# Substitutions in an antibody Fv against an HMA domain-containing protein

The binder covers a surface formed by two helical stretches and their neighbouring loops, where aspartates and glutamates lie among nonpolar side chains. The target is an HMA domain-containing protein from Candidatus Magasanikbacteria, and the binder is an antibody Fv. All structures and changes in binding described here are predictions, not measurements.

Target sequence: MFTKQFRITNIECHSCVGLSTDVLKDLPGVTDVQIDQKTGAASLTSEHEIPWADIHKALEEVGKTSEEIANT

Starting design: VH: EVQLVESGGGLVQPGGSLRLSCAASGYTFRWYYIHWVRQAPGKGLEWVGYNEILYDYTNYNEKFKGRFTISSDKSKNTAYLQMNSLRAEDTAVYYCSRGFLSIGFRYWGQGTLVTVSS VL: DIQMTQSPSSLSASVGDRVTITCRASQAIGDKLAWYQQKPGKAPKLLIYSASNLRTGVPSRFSGSGSGTDFTLTISSLQPEDFATYYCQETYSLPLTFGQGTKVEIK

Structure prediction before any mutation:
Amino acid sequence: MFTKQFRITNIECHSCVGLSTDVLKDLPGVTDVQIDQKTGAASLTSEHEIPWADIHKALEEVGKTSEEIANT
Amino acid sequence: EVQLVESGGGLVQPGGSLRLSCAASGYTFRWYYIHWVRQAPGKGLEWVGYNEILYDYTNYNEKFKGRFTISSDKSKNTAYLQMNSLRAEDTAVYYCSRGFLSIGFRYWGQGTLVTVSS
Amino acid sequence: DIQMTQSPSSLSASVGDRVTITCRASQAIGDKLAWYQQKPGKAPKLLIYSASNLRTGVPSRFSGSGSGTDFTLTISSLQPEDFATYYCQETYSLPLTFGQGTKVEIK
Repeated sequence: MFTKQFRITNIECHSCVGLSTDVLKDLPGVTDVQIDQKTGAASLTSEHEIPWADIHKALEEVGKTSEEIANT
Repeated sequence: EVQLVESGGGLVQPGGSLRLSCAASGYTFRWYYIHWVRQAPGKGLEWVGYNEILYDYTNYNEKFKGRFTISSDKSKNTAYLQMNSLRAEDTAVYYCSRGFLSIGFRYWGQGTLVTVSS
Repeated sequence: DIQMTQSPSSLSASVGDRVTITCRASQAIGDKLAWYQQKPGKAPKLLIYSASNLRTGVPSRFSGSGSGTDFTLTISSLQPEDFATYYCQETYSLPLTFGQGTKVEIK
């Protein structure tokens, strides 16, 4: 199991969490997504490593900006 | 930058077979679903099915059961729609698209026309 | 299967008019609805996802609203390039289904 840590930098409301969660869970092999609405802090757990670029692009498709957290 | 190009359409007689191709470029093919959607002349849109590329999972509109097969080749970044036992009502433009199940289809090819007639 | 019913099936309007298209789902689908624009001879173009989220690059005169079973696409000031057929699509369950379309003609 692989875990990516990142921050969604434009989370403004609870519906933003749901939208981001939905798109990330549509990525193949993703088993869990956690997003803190207050801070935008997020984690993604998957069966295989998903490159940061693909996570970032998936979020961009729903209008979300993001940044990778360094130790992931 | 993301591009999808369908090919393989043409004229085929009832009962015949045809394989459509969807060549994908500009993104990492294995991370996304490829959907097939068709549109009969003068009619609306109809979802045919999808291929989840990484694990090669497929799902079909039950209307097409046993006649259509969706597949892909990761080494060629290409998805396929194999159509068998074709009928006149299968006459349509066939599109491939890339999208997320939960938010819809952001990228579409230009479509390929399949005409089934005697 | 979810049935998506659009109304009207067609309409004519002048440049500058406010245009409203409705879409009704046969069961509640939350906000899982997309809107597409399709011009003759072209593939559909995604306008709106999750009922009200405008795709980047789509003009702000387009907006979507609704949840549950009743959804609306609004064009606040119709432009000549908005001549097209518009489709709703539910993104709630398989099989994915589309409305029958609404043709918008410019007078």

Residues are numbered sequentially along each chain, not by an antibody scheme. Each variant is made from the best design so far, called the baseline, and compared with it.

1. Heavy-chain Leu54→Tyr changes a CDR-H2 residue that rests against the target's loop residues Pro28 and His48. The variant comes out far ahead in the prediction and becomes the baseline. Tyrosine touches the same partners, while heavy-chain Ile103 gains a contact with target Val23. A broad aromatic ring may fit the proline and histidine rings better than a branched leucine does.

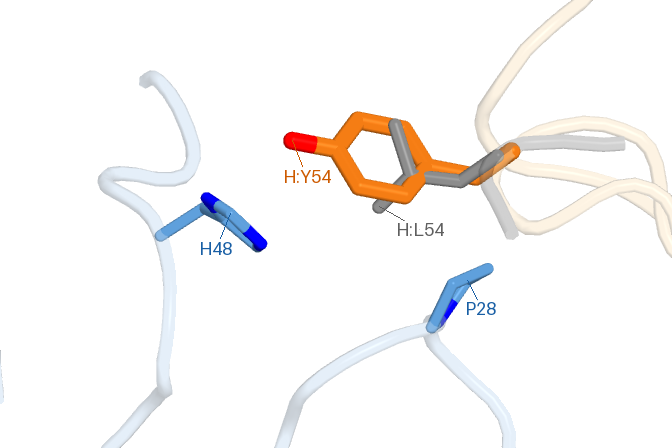
Heavy-chain Leu54→Tyr is shown with the old side chain in gray, the new one in orange, and target Pro28 and His48 in blue. The close-ups each come from a single predicted structure, whose polar contacts are dashed; the text goes by what most predictions agree on, which may be fewer bonds.

2. Light-chain Lys32→Arg replaces a CDR-L1 lysine that forms a salt bridge with target Asp22. The prediction puts this variant behind, so lysine stays. Arginine makes the same salt bridge, and the contacts do not explain the loss. Keeping a charge does not necessarily make two side chains interchangeable.

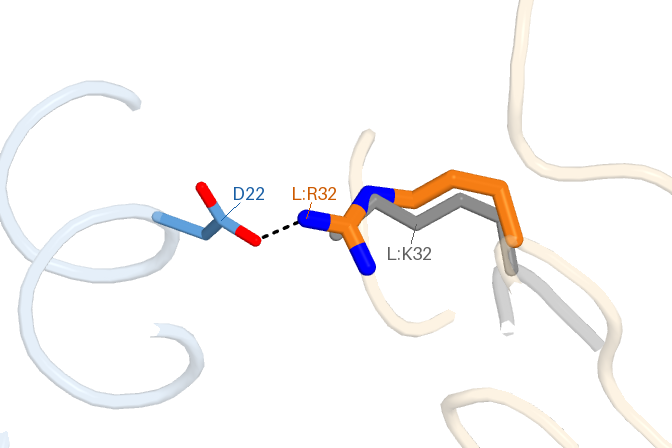
Light-chain Lys32→Arg is shown beside target Asp22.

3. Heavy-chain Arg106→Phe alters a CDR-H3 residue that lies against target Glu61 and hydrogen-bonds to its backbone. This variant comes out ahead in the prediction and is carried forward. Phenylalanine only grazes target Glu61 and Val62. Elsewhere, heavy-chain Ile103 now meets target Asp22, and light-chain Asp31 sits close to that same negative charge, which would ordinarily be unfavorable. These mixed changes give no clear reason for the gain.

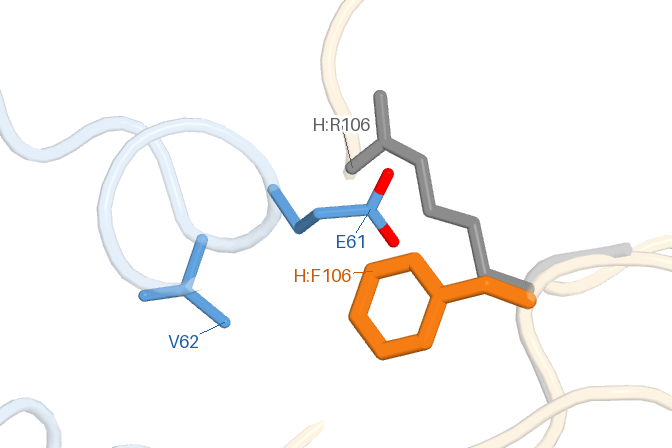
Heavy-chain Arg106→Phe appears with target Glu61 and Val62.

4. Heavy-chain Tyr54→Ser puts a small polar residue in place of the ring that covers target Pro28 and His48. It falls behind in the prediction, and tyrosine is retained. Serine still touches Pro28 but no longer reaches His48. Taken together, leucine, tyrosine and serine suggest that this position benefits from a broad surface spanning both target residues.

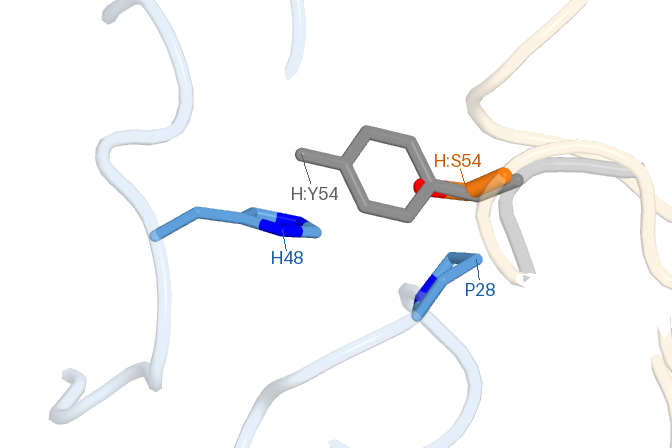
Heavy-chain Tyr54→Ser is drawn with target Pro28 and His48.

5. Heavy-chain Tyr33→Lys changes a CDR-H1 residue that only brushes target Asp26. The variant moves ahead in the prediction and becomes the new baseline. Lysine forms a salt bridge with Asp26 and a hydrogen bond to its backbone, so matching this acidic site is the likely source of the gain. The surrounding interface also shifts: heavy-chain Trp31, Ile103 and Tyr107 gain contacts with target Pro28, Leu19 and Glu61, respectively. In exchange, heavy-chain Glu52 leaves target Pro28, and heavy-chain Tyr55 and Ser102 lose hydrogen bonds to target His48 and Asp26, respectively.

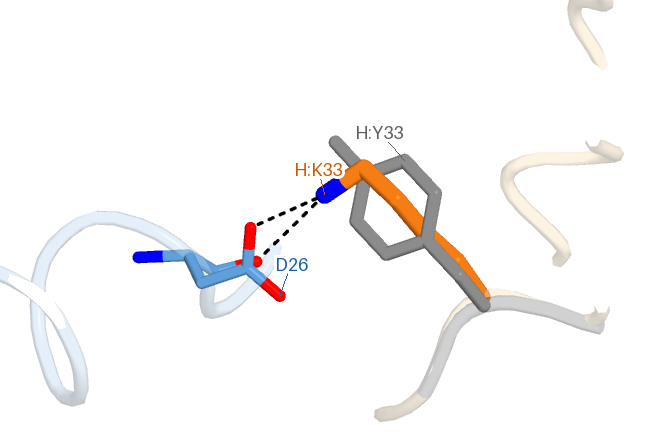
Heavy-chain Tyr33→Lys is shown next to target Asp26.

6. Heavy-chain Thr28→Tyr replaces a CDR-H1 threonine that hydrogen-bonds to target Asp54. The prediction is about level, and the baseline keeps threonine. Tyrosine finds no consistent partner, and heavy-chain Phe100 loses its contact with target Ala58. The threonine's hydrogen bond appears to add little, perhaps because water can satisfy the same groups.

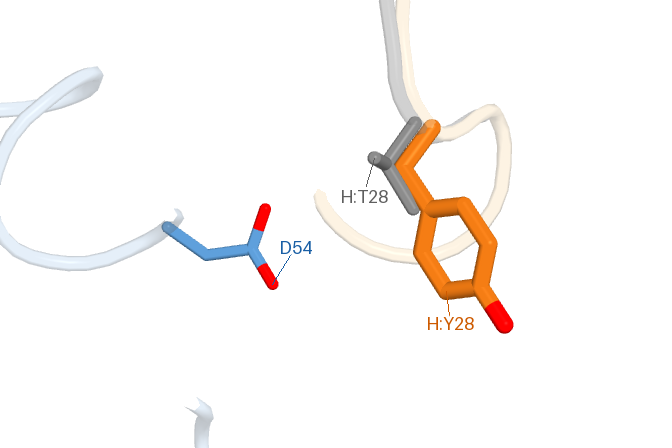
Heavy-chain Thr28→Tyr appears with target Asp54.

7. Heavy-chain Ile103→Arg places a charge in CDR-H3 where isoleucine nestles against target Leu19, Asp22, Val23 and Val62. The two designs come out roughly even in the prediction, so isoleucine remains. Arginine still lies against Leu19 and Asp22 and adds a salt bridge to the latter, but it gives up both valines. Heavy-chain Phe100 and Phe106 now meet target Val62, while Phe100 leaves target Asp26. The new charge pair may simply offset the lost nonpolar contact.

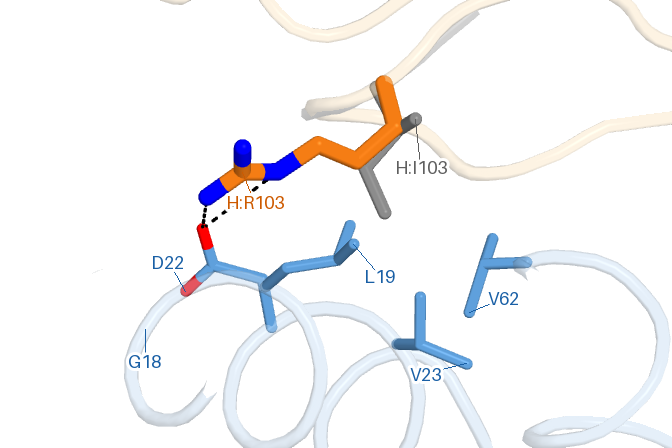
Heavy-chain Ile103→Arg is shown among target Gly18, Leu19, Asp22, Val23 and Val62.

8. Heavy-chain Ile103→Val shortens the same isoleucine, which touches target Leu19, Asp22, Val23 and Val62, by one carbon. Predicted binding is essentially unchanged, and the substitution is not kept. Valine retains only Leu19, while heavy-chain Phe100 and Phe106 again pick up target Val62. These neighbouring rings may compensate, which would help explain why the position accepts both valine and arginine.

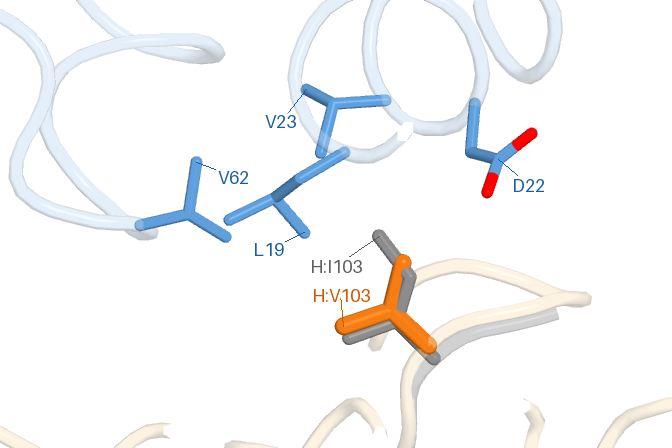
Heavy-chain Ile103→Val is drawn with target Leu19, Asp22, Val23 and Val62.

9. Heavy-chain Tyr32→Gln removes a CDR-H1 ring that makes only glancing contact with target Asp54, Lys57 and Ala58. In the prediction the variant comes out behind, leaving tyrosine in place. Glutamine has no stable contact with the target, although heavy-chain Glu52 returns to target Pro28. Such faint starting contacts hardly explain the loss. One possibility is that the ring helps hold its loop in shape.

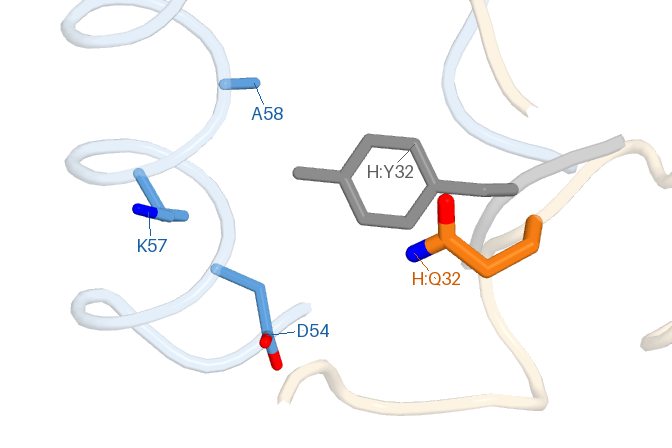
Heavy-chain Tyr32→Gln appears beside target Asp54, Lys57 and Ala58.

10. Heavy-chain Ser102→Asn enlarges a CDR-H3 residue that, in the current baseline, just skims target Asp22. It comes out neither ahead nor behind in the prediction, and serine stays. Asparagine's contact with Asp22 is just as slight, suggesting that neither side chain contributes much.

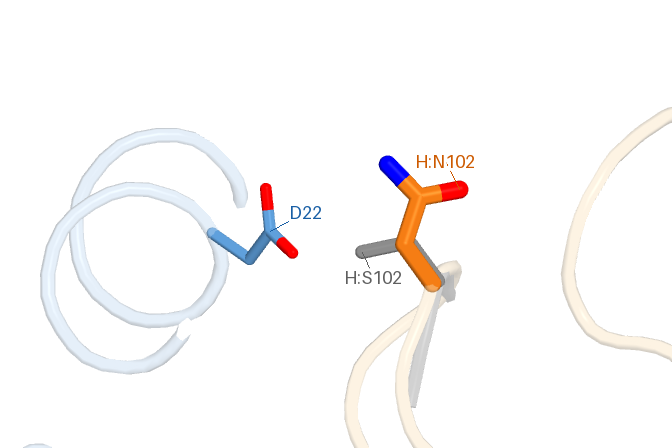
Heavy-chain Ser102→Asn is shown with target Asp22.

11. Heavy-chain Tyr55→Ile changes a CDR-H2 residue that lies across target Pro28, Gly29 and His48 and hydrogen-bonds to target Glu47. The variant drops behind in the prediction and is set aside. Isoleucine holds no lasting contact with the target. It probably lacks the reach and flat face needed to cover these loops, and it has no hydroxyl to offer the glutamate.

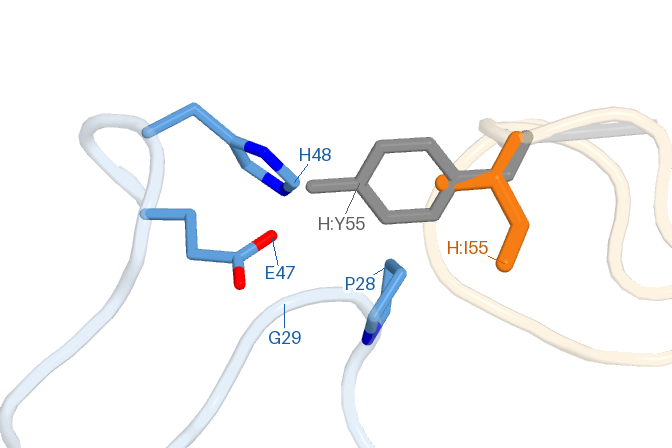
Heavy-chain Tyr55→Ile is drawn with target Pro28, Gly29, Glu47 and His48.

12. Heavy-chain Leu101→Val alters a CDR-H3 residue whose backbone hydrogen-bonds to target Asp26. The prediction shows little difference, so leucine is retained. Valine keeps the bond, while heavy-chain Tyr55 regains a hydrogen bond to target His48 and heavy-chain Phe100 loses target Ala58. The substitution is probably tolerated because this position meets the target through its main chain.

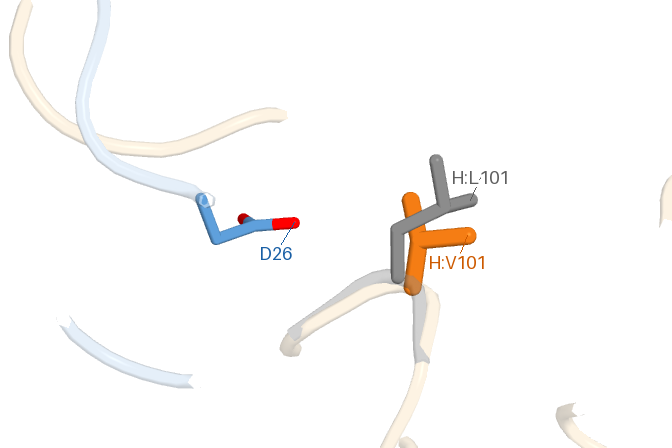
Heavy-chain Leu101→Val appears next to target Asp26.

13. Light-chain Ser50→Arg lengthens a CDR-L2 residue that scarcely reaches target Leu19. The variant runs about even with the baseline in the prediction and is not adopted. Arginine settles against Leu19 and forms a salt bridge with target Asp22, but light-chain Lys32 loses its own bridge to that aspartate. One charge pair seems to replace another with no net benefit.

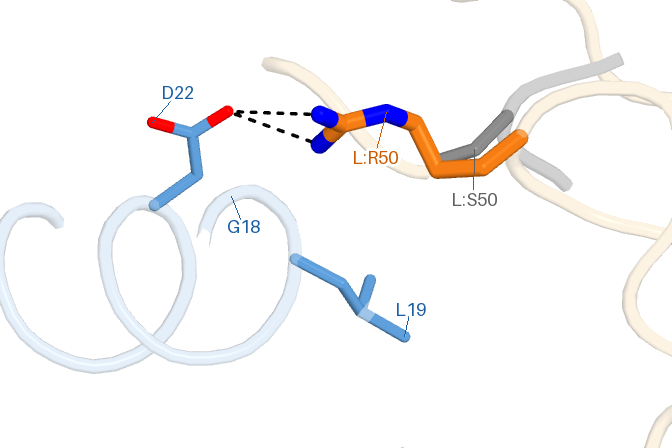
Light-chain Ser50→Arg is shown with target Gly18, Leu19 and Asp22.

14. Heavy-chain Lys33→Glu reverses the charge of the residue that pairs with target Asp26 and hydrogen-bonds to its backbone. This variant comes out far behind in the prediction, and lysine stays. The complex cannot be modelled with confidence, so its contacts are unknown. Repulsion between glutamate and Asp26 is a plausible cause and fits the predicted order at this position: positive lysine, then neutral tyrosine, with negative glutamate also well short of lysine.

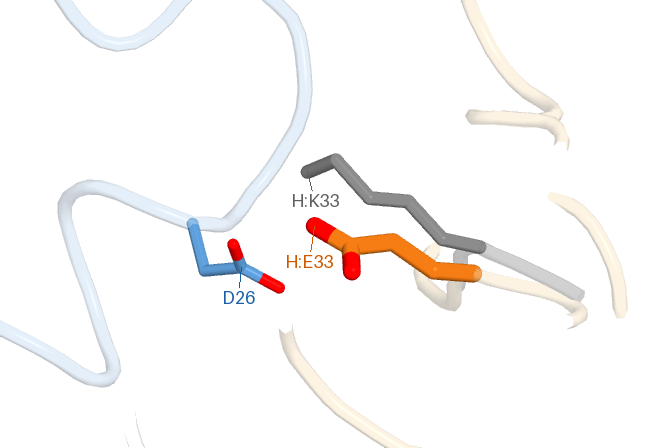
Heavy-chain Lys33→Glu is laid onto the baseline's pose beside target Asp26.

15. Light-chain Tyr49→Phe removes the hydroxyl from a framework residue that leans on target Leu19 and Val62 and hydrogen-bonds to the Val62 backbone. The predicted result is close to a tie, and the baseline keeps tyrosine. Phenylalanine loses the hydrogen bond but preserves both nonpolar contacts. Heavy-chain Phe100 and Phe106 also meet target Val62, while heavy-chain Tyr107 loses a hydrogen bond to target Glu61. The hydroxyl seems dispensable, though these nearby shifts may mask its contribution.

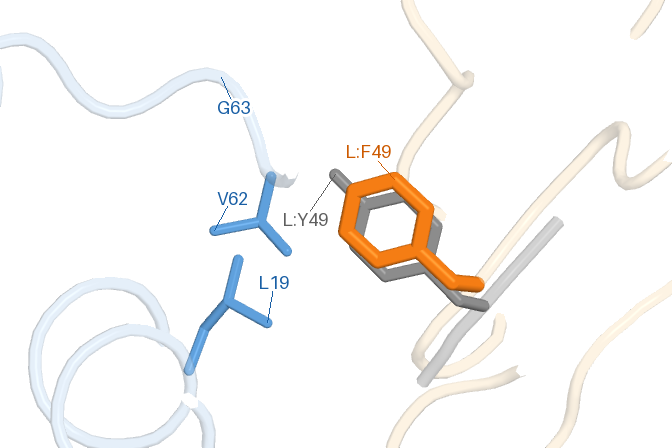
Light-chain Tyr49→Phe is drawn with target Leu19, Val62 and Gly63.

The best design overall carries heavy-chain Tyr33→Lys + Leu54→Tyr + Arg106→Phe, with the light chain unchanged. It comes out far ahead of the starting design in the prediction, and its interface is modelled with confidence.

Final design: VH: EVQLVESGGGLVQPGGSLRLSCAASGYTFRWYKIHWVRQAPGKGLEWVGYNEIYYDYTNYNEKFKGRFTISSDKSKNTAYLQMNSLRAEDTAVYYCSRGFLSIGFFYWGQGTLVTVSS VL: DIQMTQSPSSLSASVGDRVTITCRASQAIGDKLAWYQQKPGKAPKLLIYSASNLRTGVPSRFSGSGSGTDFTLTISSLQPEDFATYYCQETYSLPLTFGQGTKVEIK

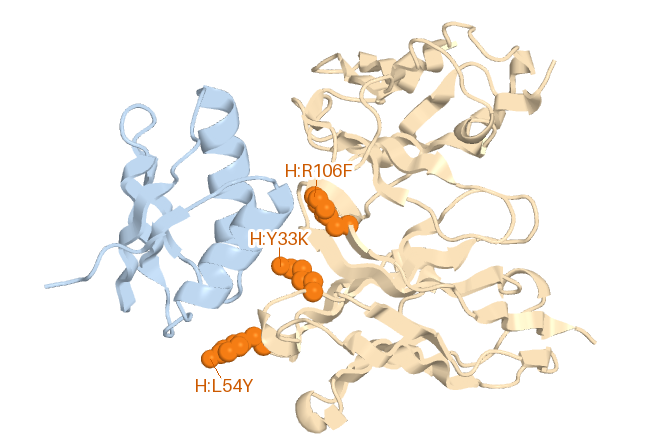
The whole final complex is shown with the target in pale blue, the binder in pale orange, and the side chains that differ from the start as orange spheres.

Against this target, the predictions favor aromatic cover over the loops around target Pro28 and His48, supplied by heavy-chain Tyr54 and Tyr55, and a positive side chain at heavy-chain 33 facing target Asp26. They also prefer phenylalanine to arginine at heavy-chain 106, tyrosine to glutamine at heavy-chain 32, and lysine to arginine at light-chain 32, for reasons the contacts leave open.

Several other residues carry the modelled interface, although no variant tests them. Heavy-chain Trp31 spans the loops and reaches target Asp54, heavy-chain Phe100 lies across the helices, and heavy-chain Arg98 and Tyr107 engage target Glu61. There is some freedom at heavy-chain 28, 101, 102 and 103 and at light-chain 49 and 50, where the substitutions tried leave predicted binding about the same.

The predictions argue against a negative charge opposite target Asp26 and against smaller, nonaromatic residues at heavy-chain 54 and 55. They also give no reward for further arginines near target Asp22, which already has a partner in light-chain Lys32.